# Reshaping a minibinder against a DNA repair methyltransferase

The target, methylated-DNA--[protein]-cysteine S-methyltransferase: MSELSIVSLRDKVYELMAQLPEGKVTTYGDLAAMAGYPYAARQVGQIAHGGPISLPWHRLVNAKGGLATGFPDGQESQRQLLKQDGIICDESYRVIDFDERRWRPKL

The starting binder, 73 residues long: KLSFLIEAYRLFTKVNRAKRNPKKIDSKEIESLYKQFKKLLKENKSKMSKSIKKEIKQAIKDLEKLLKKQKEQ

Predicted structure:
Amino acid sequence: MSELSIVSLRDKVYELMAQLPEGKVTTYGDLAAMAGYPYAARQVGQIAHGGPISLPWHRLVNAKGGLATGFPDGQESQRQLLKQDGIICDESYRVIDFDERRWRPKL
Amino acid sequence: KLSFLIEAYRLFTKVNRAKRNPKKIDSKEIESLYKQFKKLLKENKSKMSKSIKKEIKQAIKDLEKLLKKQKEQ
Repeated sequence: MSELSIVSLRDKVYELMAQLPEGKVTTYGDLAAMAGYPYAARQVGQIAHGGPISLPWHRLVNAKGGLATGFPDGQESQRQLLKQDGIICDESYRVIDFDERRWRPKL
Repeated sequence: KLSFLIEAYRLFTKVNRAKRNPKKIDSKEIESLYKQFKKLLKENKSKMSKSIKKEIKQAIKDLEKLLKKQKEQ
């Protein structure tokens, strides 16, 4: 992926994250696809790692609703932030009712 | 660094909510958020990157504007 494509992906990911509502989660793959780079889920993870703290990166989960193992202060910290958003996770750090919680923005 | 990031995420959720719907937040809550951001910045400034400090300072400015506008009404 070129540096210009990575910059375009990053800007679109930031824009999408700014729109992500409380009570919803999104995935690395969903963000990549919505940004126009459906095969770039790994790059989305890299973007999230260095992204602005004003964006809700705690609502970013994997394709099975699993929390990030590398989240600051660990998965339990991410779980507690999600709980404040009204999102409950199970003991294996997976979002309960993931299909319902998964953000599907309107056209 | 690590502990202030979790607090930052919590506070930014509330600021973003306030900016989206400013009529649903009272001035006491705005003042509380303002004070919490100022404390976060003051206590953690030396551990913060330049970009994180800038984001927190912008949130403080946004809260000052909301508080001023709300008190004028």

The target site combines loop residues, notably E22, P52–S54 and F71–D73, with helical ones such as H58, S77, L81 and Q84. It offers both hydrophobic surface and exposed backbone for hydrogen bonding, and the binder meets it with helices 1 and 3. All structures and binding outcomes here are predictions, with no affinity measurements behind them.

Each variant is compared with the parent sequence, the best design up to that point. Substitutions are always in the binder.

## 1. F12→N, E55→L and I56→V

Binder F12 packs against target I53 and S54. Binder E55 rests on P52 and hydrogen-bonds to S54 and the I53–S54 backbone, while binder I56 grazes I53. Together, these substitutions leave the predicted hold on the target far looser. No reliable pose emerges, so the loss cannot be traced to any one change.

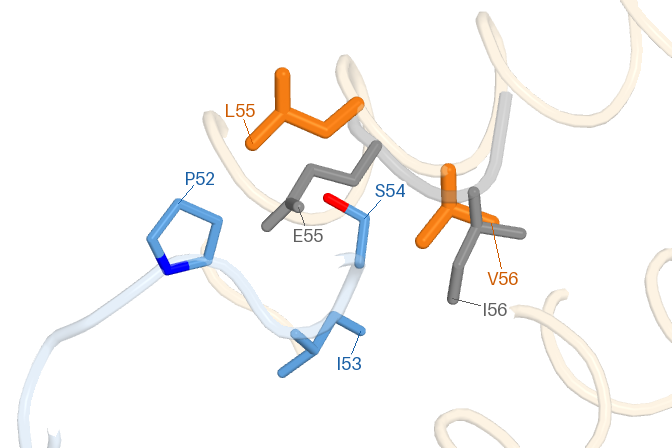
E55→L and I56→V, overlaid on the parent pose near target P52, I53 and S54, with old side chains gray, new ones orange and target residues blue. Each close-up shows one of several predicted models, with close polar atoms joined by dashes; a bond that most other predictions lack is treated as absent in the text.

## 2. Y9→F, F12→L and T13→D

Binder Y9 lies against target I53, W57, F71 and L81, F12 covers I53 and S54, and T13 skims E22, H58, R59 and D85. On this prediction, the trio would make binding much weaker. The binder finds no dependable placement, and the three effects cannot be separated.

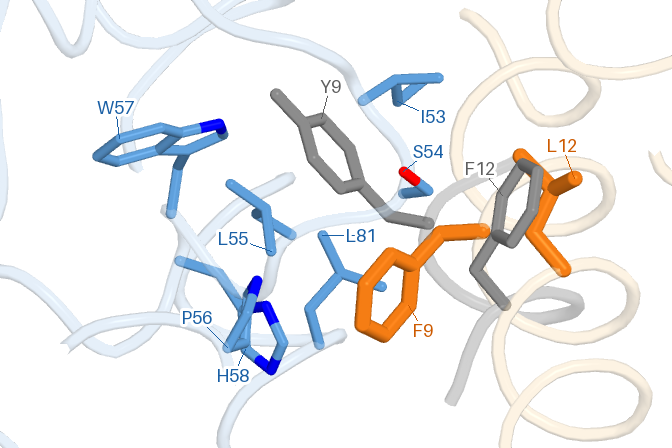
Y9→F and F12→L near target I53, S54, W57 and L81.

## 3. R10→L

Binder R10 only brushes target L81 and Q84. The substitution is expected to leave affinity about intact. Leucine packs on L81, and binder R17 gains a hydrogen bond to the Q84 backbone, but the added contacts bring no clear benefit. The parent stays.

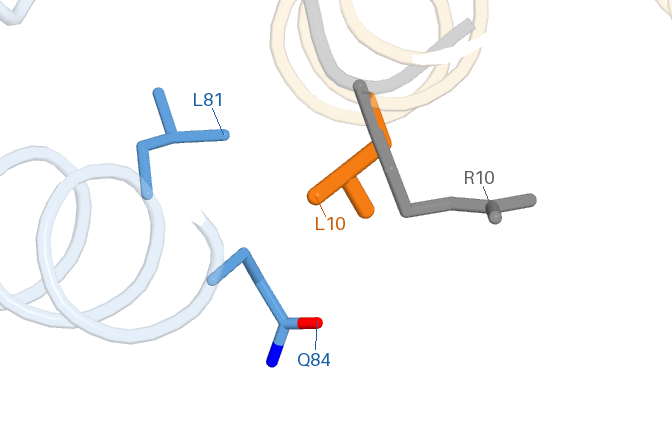
R10→L beside target L81 and Q84.

## 4. Y34→K

Binder Y34, on helix 2, has no lasting contact with the target. With lysine here, the modelled binder holds the target about as firmly. Lysine also stays off the interface, which probably explains the indifference, and it is not kept.

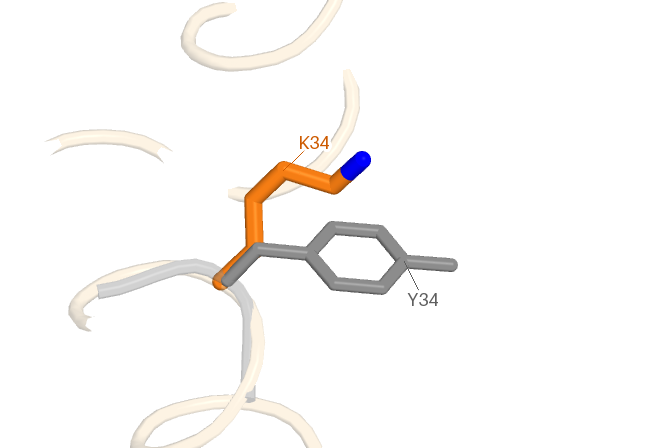
Y34→K, with no target residue close enough to draw.

## 5. E55→S

This changes only the glutamate that hydrogen-bonds to target I53 and S54. What the variant does to predicted binding is reduce it sharply. Serine hardly reaches P52–S54, and is probably too short either to make those bonds or to cover the loop.

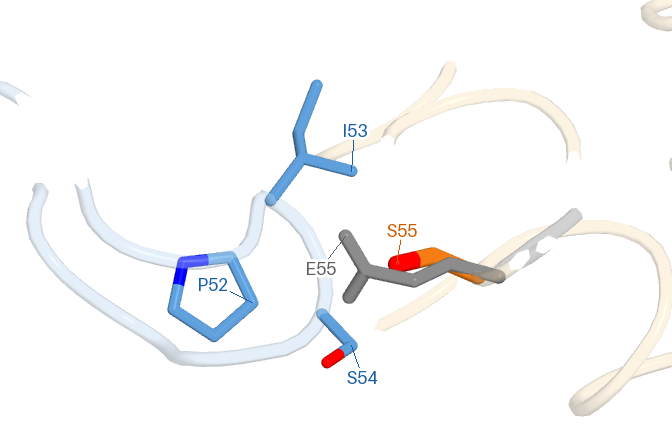
E55→S beside target P52, I53 and S54.

## 6. F12→L

Here the ring packed against target I53 and S54 is replaced on its own. The variant shows far poorer predicted binding, with no trustworthy pose. Hydrophobicity alone seems insufficient, as leucine lacks the broad, flat face of phenylalanine. This substitution could by itself account for variant 2.

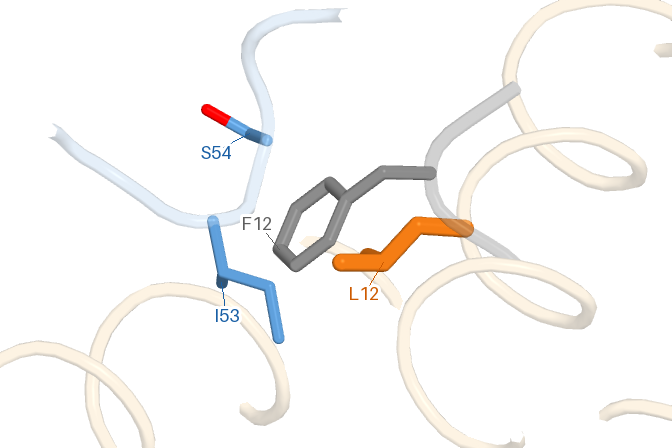
F12→L beside target I53 and S54.

## 7. S3→A, R10→K and F12→M

Binder S3 grazes target D73, R10 grazes L81 and Q84, and F12 sits on I53 and S54. The combination leaves the computed hold looser. Methionine preserves the packing at position 12 and the other two remain marginal, but binder Y9 loses target F71. A flexible chain may be an imperfect stand-in for the ring, though its effect is not isolated.

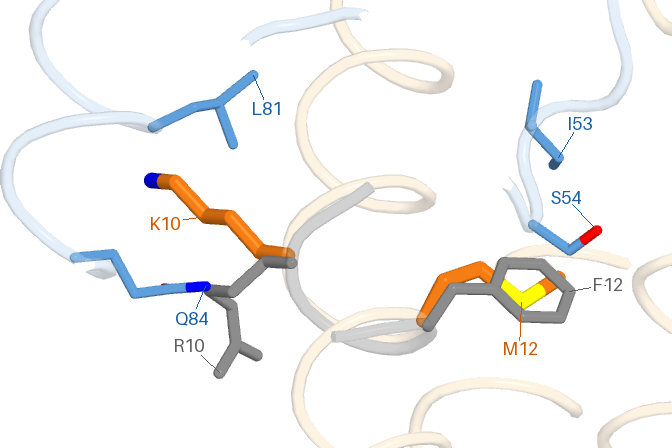
F12→M and R10→K near target I53, S54, L81 and Q84.

## 8. E55→V

The glutamate bonded to the target's P52–S54 loop now becomes a small hydrophobic residue. On this prediction, binding would be much weaker, and no convincing pose forms. Valine probably lacks reach, as serine does, and its β-branching also suits helices poorly.

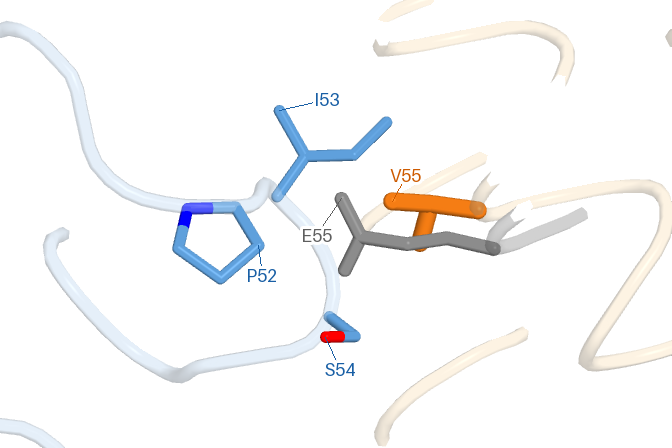
E55→V beside target P52, I53 and S54.

## 9. N16→Y

Binder N16 hydrogen-bonds to the backbone of target S54. Tyrosine here is expected to lower affinity. The ring makes only glancing contact with target A18 and L20, apparently a poor exchange for a well-placed amide. The starting binder remains the parent.

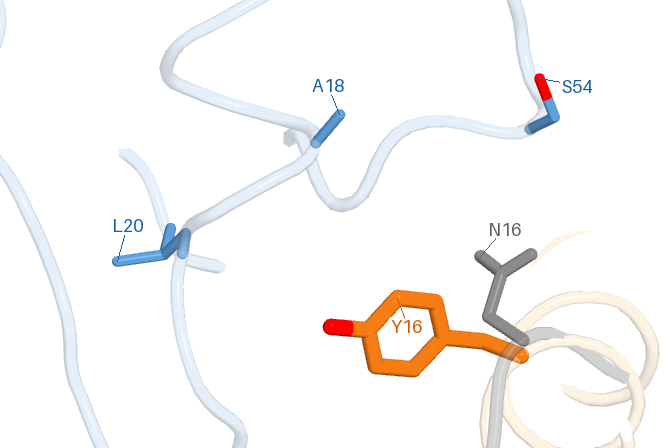
N16→Y near target A18, L20 and S54.

## 10. Y9→K

Binder Y9 packs among target I53, W57, F71 and L81. With lysine, the modelled binder holds the target more firmly, and this variant becomes the parent sequence.

Lysine still packs on I53, F71 and L81, presumably through its hydrocarbon stem. Binder T13 now packs on target Q84, and R17 bonds to that residue's backbone, while binder L5 and I52 lose packing on P72 and I53, respectively. The slimmer side chain may let helix 1 settle toward Q84.

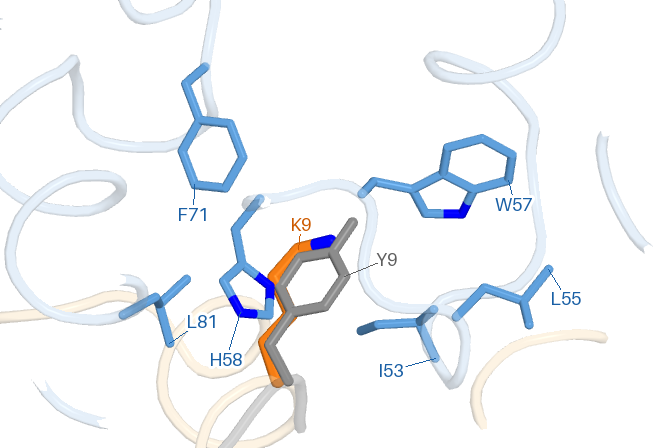
Y9→K among target I53, W57, F71 and L81.

## 11. T13→I

In the new parent, binder T13 packs on target Q84 and hydrogen-bonds to it. What isoleucine does to predicted binding is improve it, and it is carried forward. The hydrogen bond goes, but packing now spans target H58, L81 and Q84. Filling this space with nonpolar surface seems worth more than the hydroxyl.

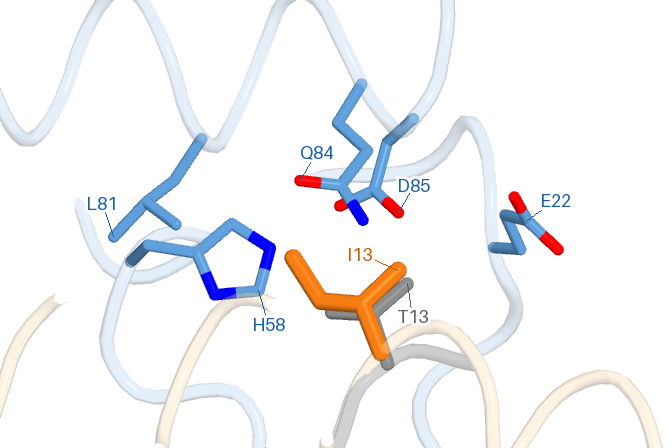
T13→I near target H58, L81 and Q84.

## 12. L2→G, I6→E and R17→A

Binder L2 skims target D73 and S77, and I6 packs on P72, D73 and S77. R17 forms a salt bridge with target E22 and bonds to the Q84 backbone. The variant shows essentially unchanged predicted binding and is not adopted.

Glycine makes no steady contact, alanine gives up arginine's bonds, and glutamate hydrogen-bonds to S77 while sitting near the like-charged D73. The contacts do not explain why so much change costs so little.

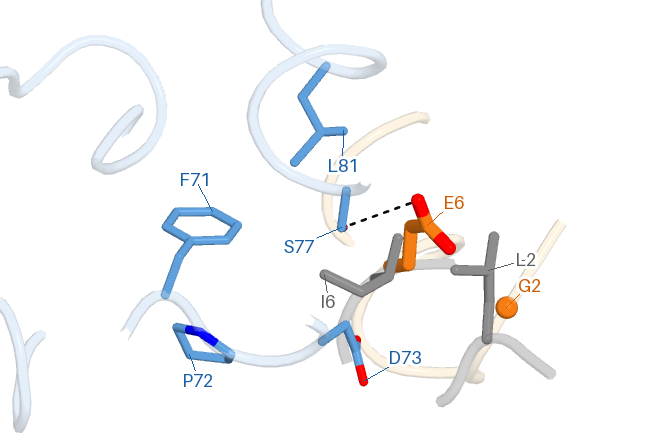
I6→E and L2→G near target P72, D73 and S77.

## 13. L5→T, R10→S and E55→Y

Binder L5 now just grazes target I53, R10 packs on L81 and bonds through its backbone to Q84, and E55 retains its hydrogen bonds to the P52–S54 loop. These substitutions leave the predicted hold tighter, and all three enter the parent sequence.

Threonine remains peripheral, serine adds a side-chain hydrogen bond to Q84, and tyrosine packs along P52, I53 and S54. Its ring may replace glutamate's bonds with broad coverage, but this variant alone cannot assign credit.

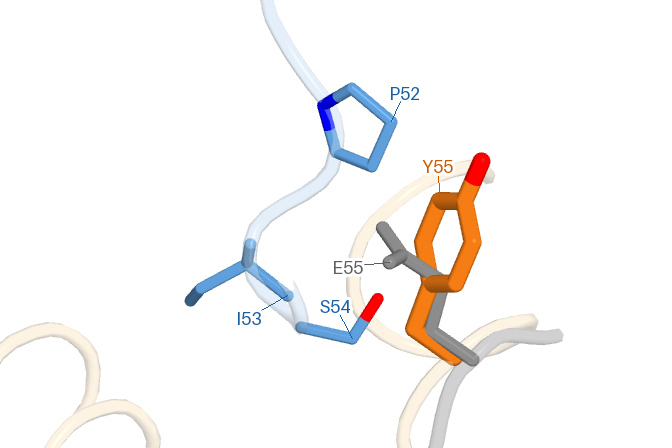
E55→Y beside target P52, I53 and S54.

## 14. K9→W, F12→N and I13→V

Binder K9 packs on target I53, F71 and L81, F12 on I53 and S54, and I13 on H58, L81 and Q84. On this prediction, replacing all three would make binding far weaker. No credible pose remains. Losing F12 is a plausible cause, given variant 6, though crowding at 9 or reduced packing at 13 could contribute.

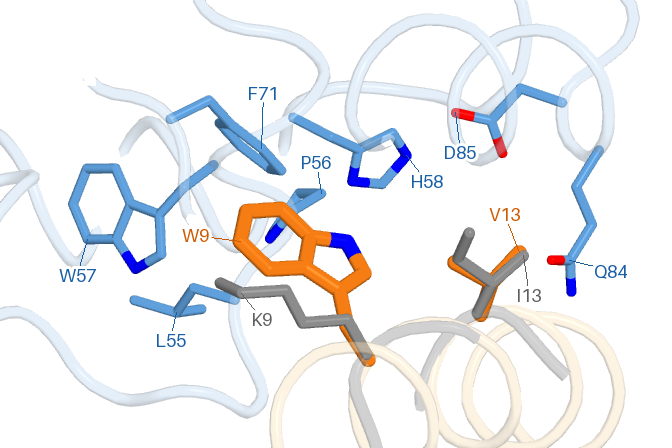
K9→W and I13→V, overlaid on the parent pose near target W57, H58, F71 and Q84.

## 15. Y55→E

Binder Y55, lying along target P52–S54, reverts to glutamate. This is expected to leave affinity about intact, so tyrosine stays. Glutamate recovers its hydrogen bonds to I53 and S54, suggesting two comparable ways to engage the loop. The gain in variant 13 therefore probably comes from L5→T, R10→S or both.

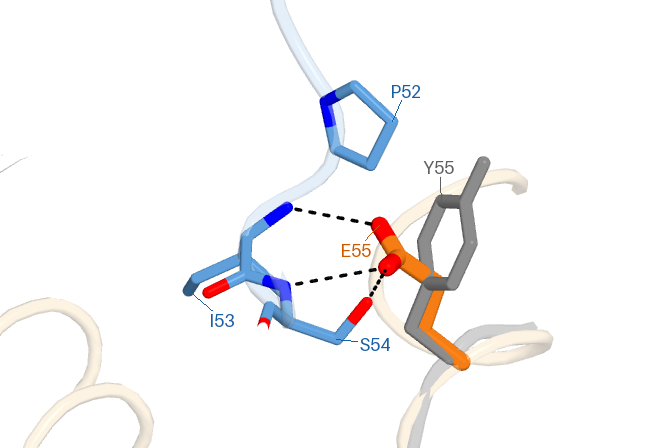
Y55→E beside target P52, I53 and S54.

## 16. S10→T

Binder S10 hydrogen-bonds to target Q84 through both backbone and side chain. With threonine, the modelled binder holds the target less firmly, so serine stays. The backbone bond disappears and binder Y55 loses packing on S54, although binder R20 gains a bond to the target A18 backbone. Since the larger arginine and leucine fit here in earlier designs, β-branching is a likelier cause than size.

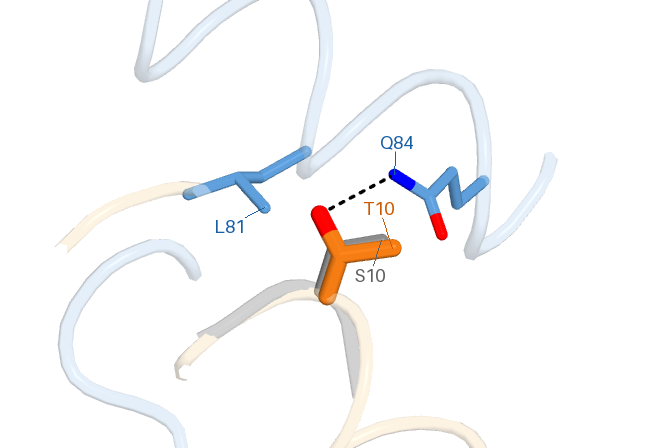
S10→T beside target L81 and Q84.

## What this target wants from a binder

The best design overall is variant 13: KLSFTIEAKSLFIKVNRAKRNPKKIDSKEIESLYKQFKKLLKENKSKMSKSIKKYIKQAIKDLEKLLKKQKEQ

It carries L5→T, Y9→K, R10→S, T13→I and E55→Y. Its interface is confidently modelled, and its predicted binding is far better than that of the starting binder.

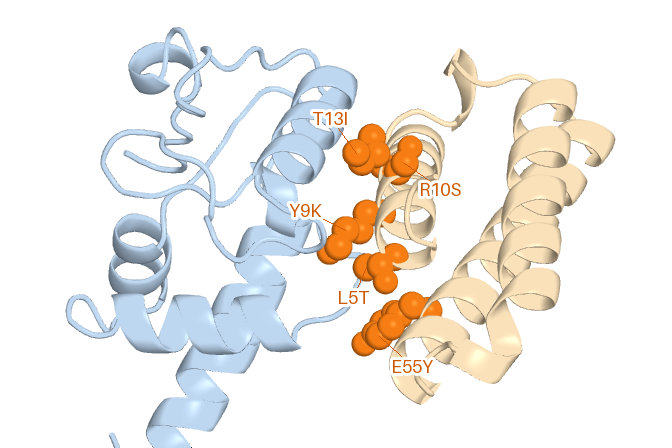
The final complex, with the target pale blue, the binder pale orange and side chains that differ from the start as orange spheres.

The predictions favor a firm grip on the target's P52–S54 loop. That means phenylalanine at binder position 12, asparagine at 16 to bond with the S54 backbone, and a long side chain at 55, either glutamate for hydrogen bonding or tyrosine for packing.

Around target L81 and Q84, they favor lysine over tyrosine at binder position 9, nonpolar isoleucine at 13, and serine over threonine at 10. Binder I6 and R17 extend the interface toward target D73 and E22, but can be replaced together, alongside L2, at little predicted cost.

The substitutions to avoid, on these predictions, are leucine at 12, short side chains at 55, tyrosine at 16 and threonine at 10. Every variant that gives up F12 is predicted to bind less well, making that ring the first thing to preserve.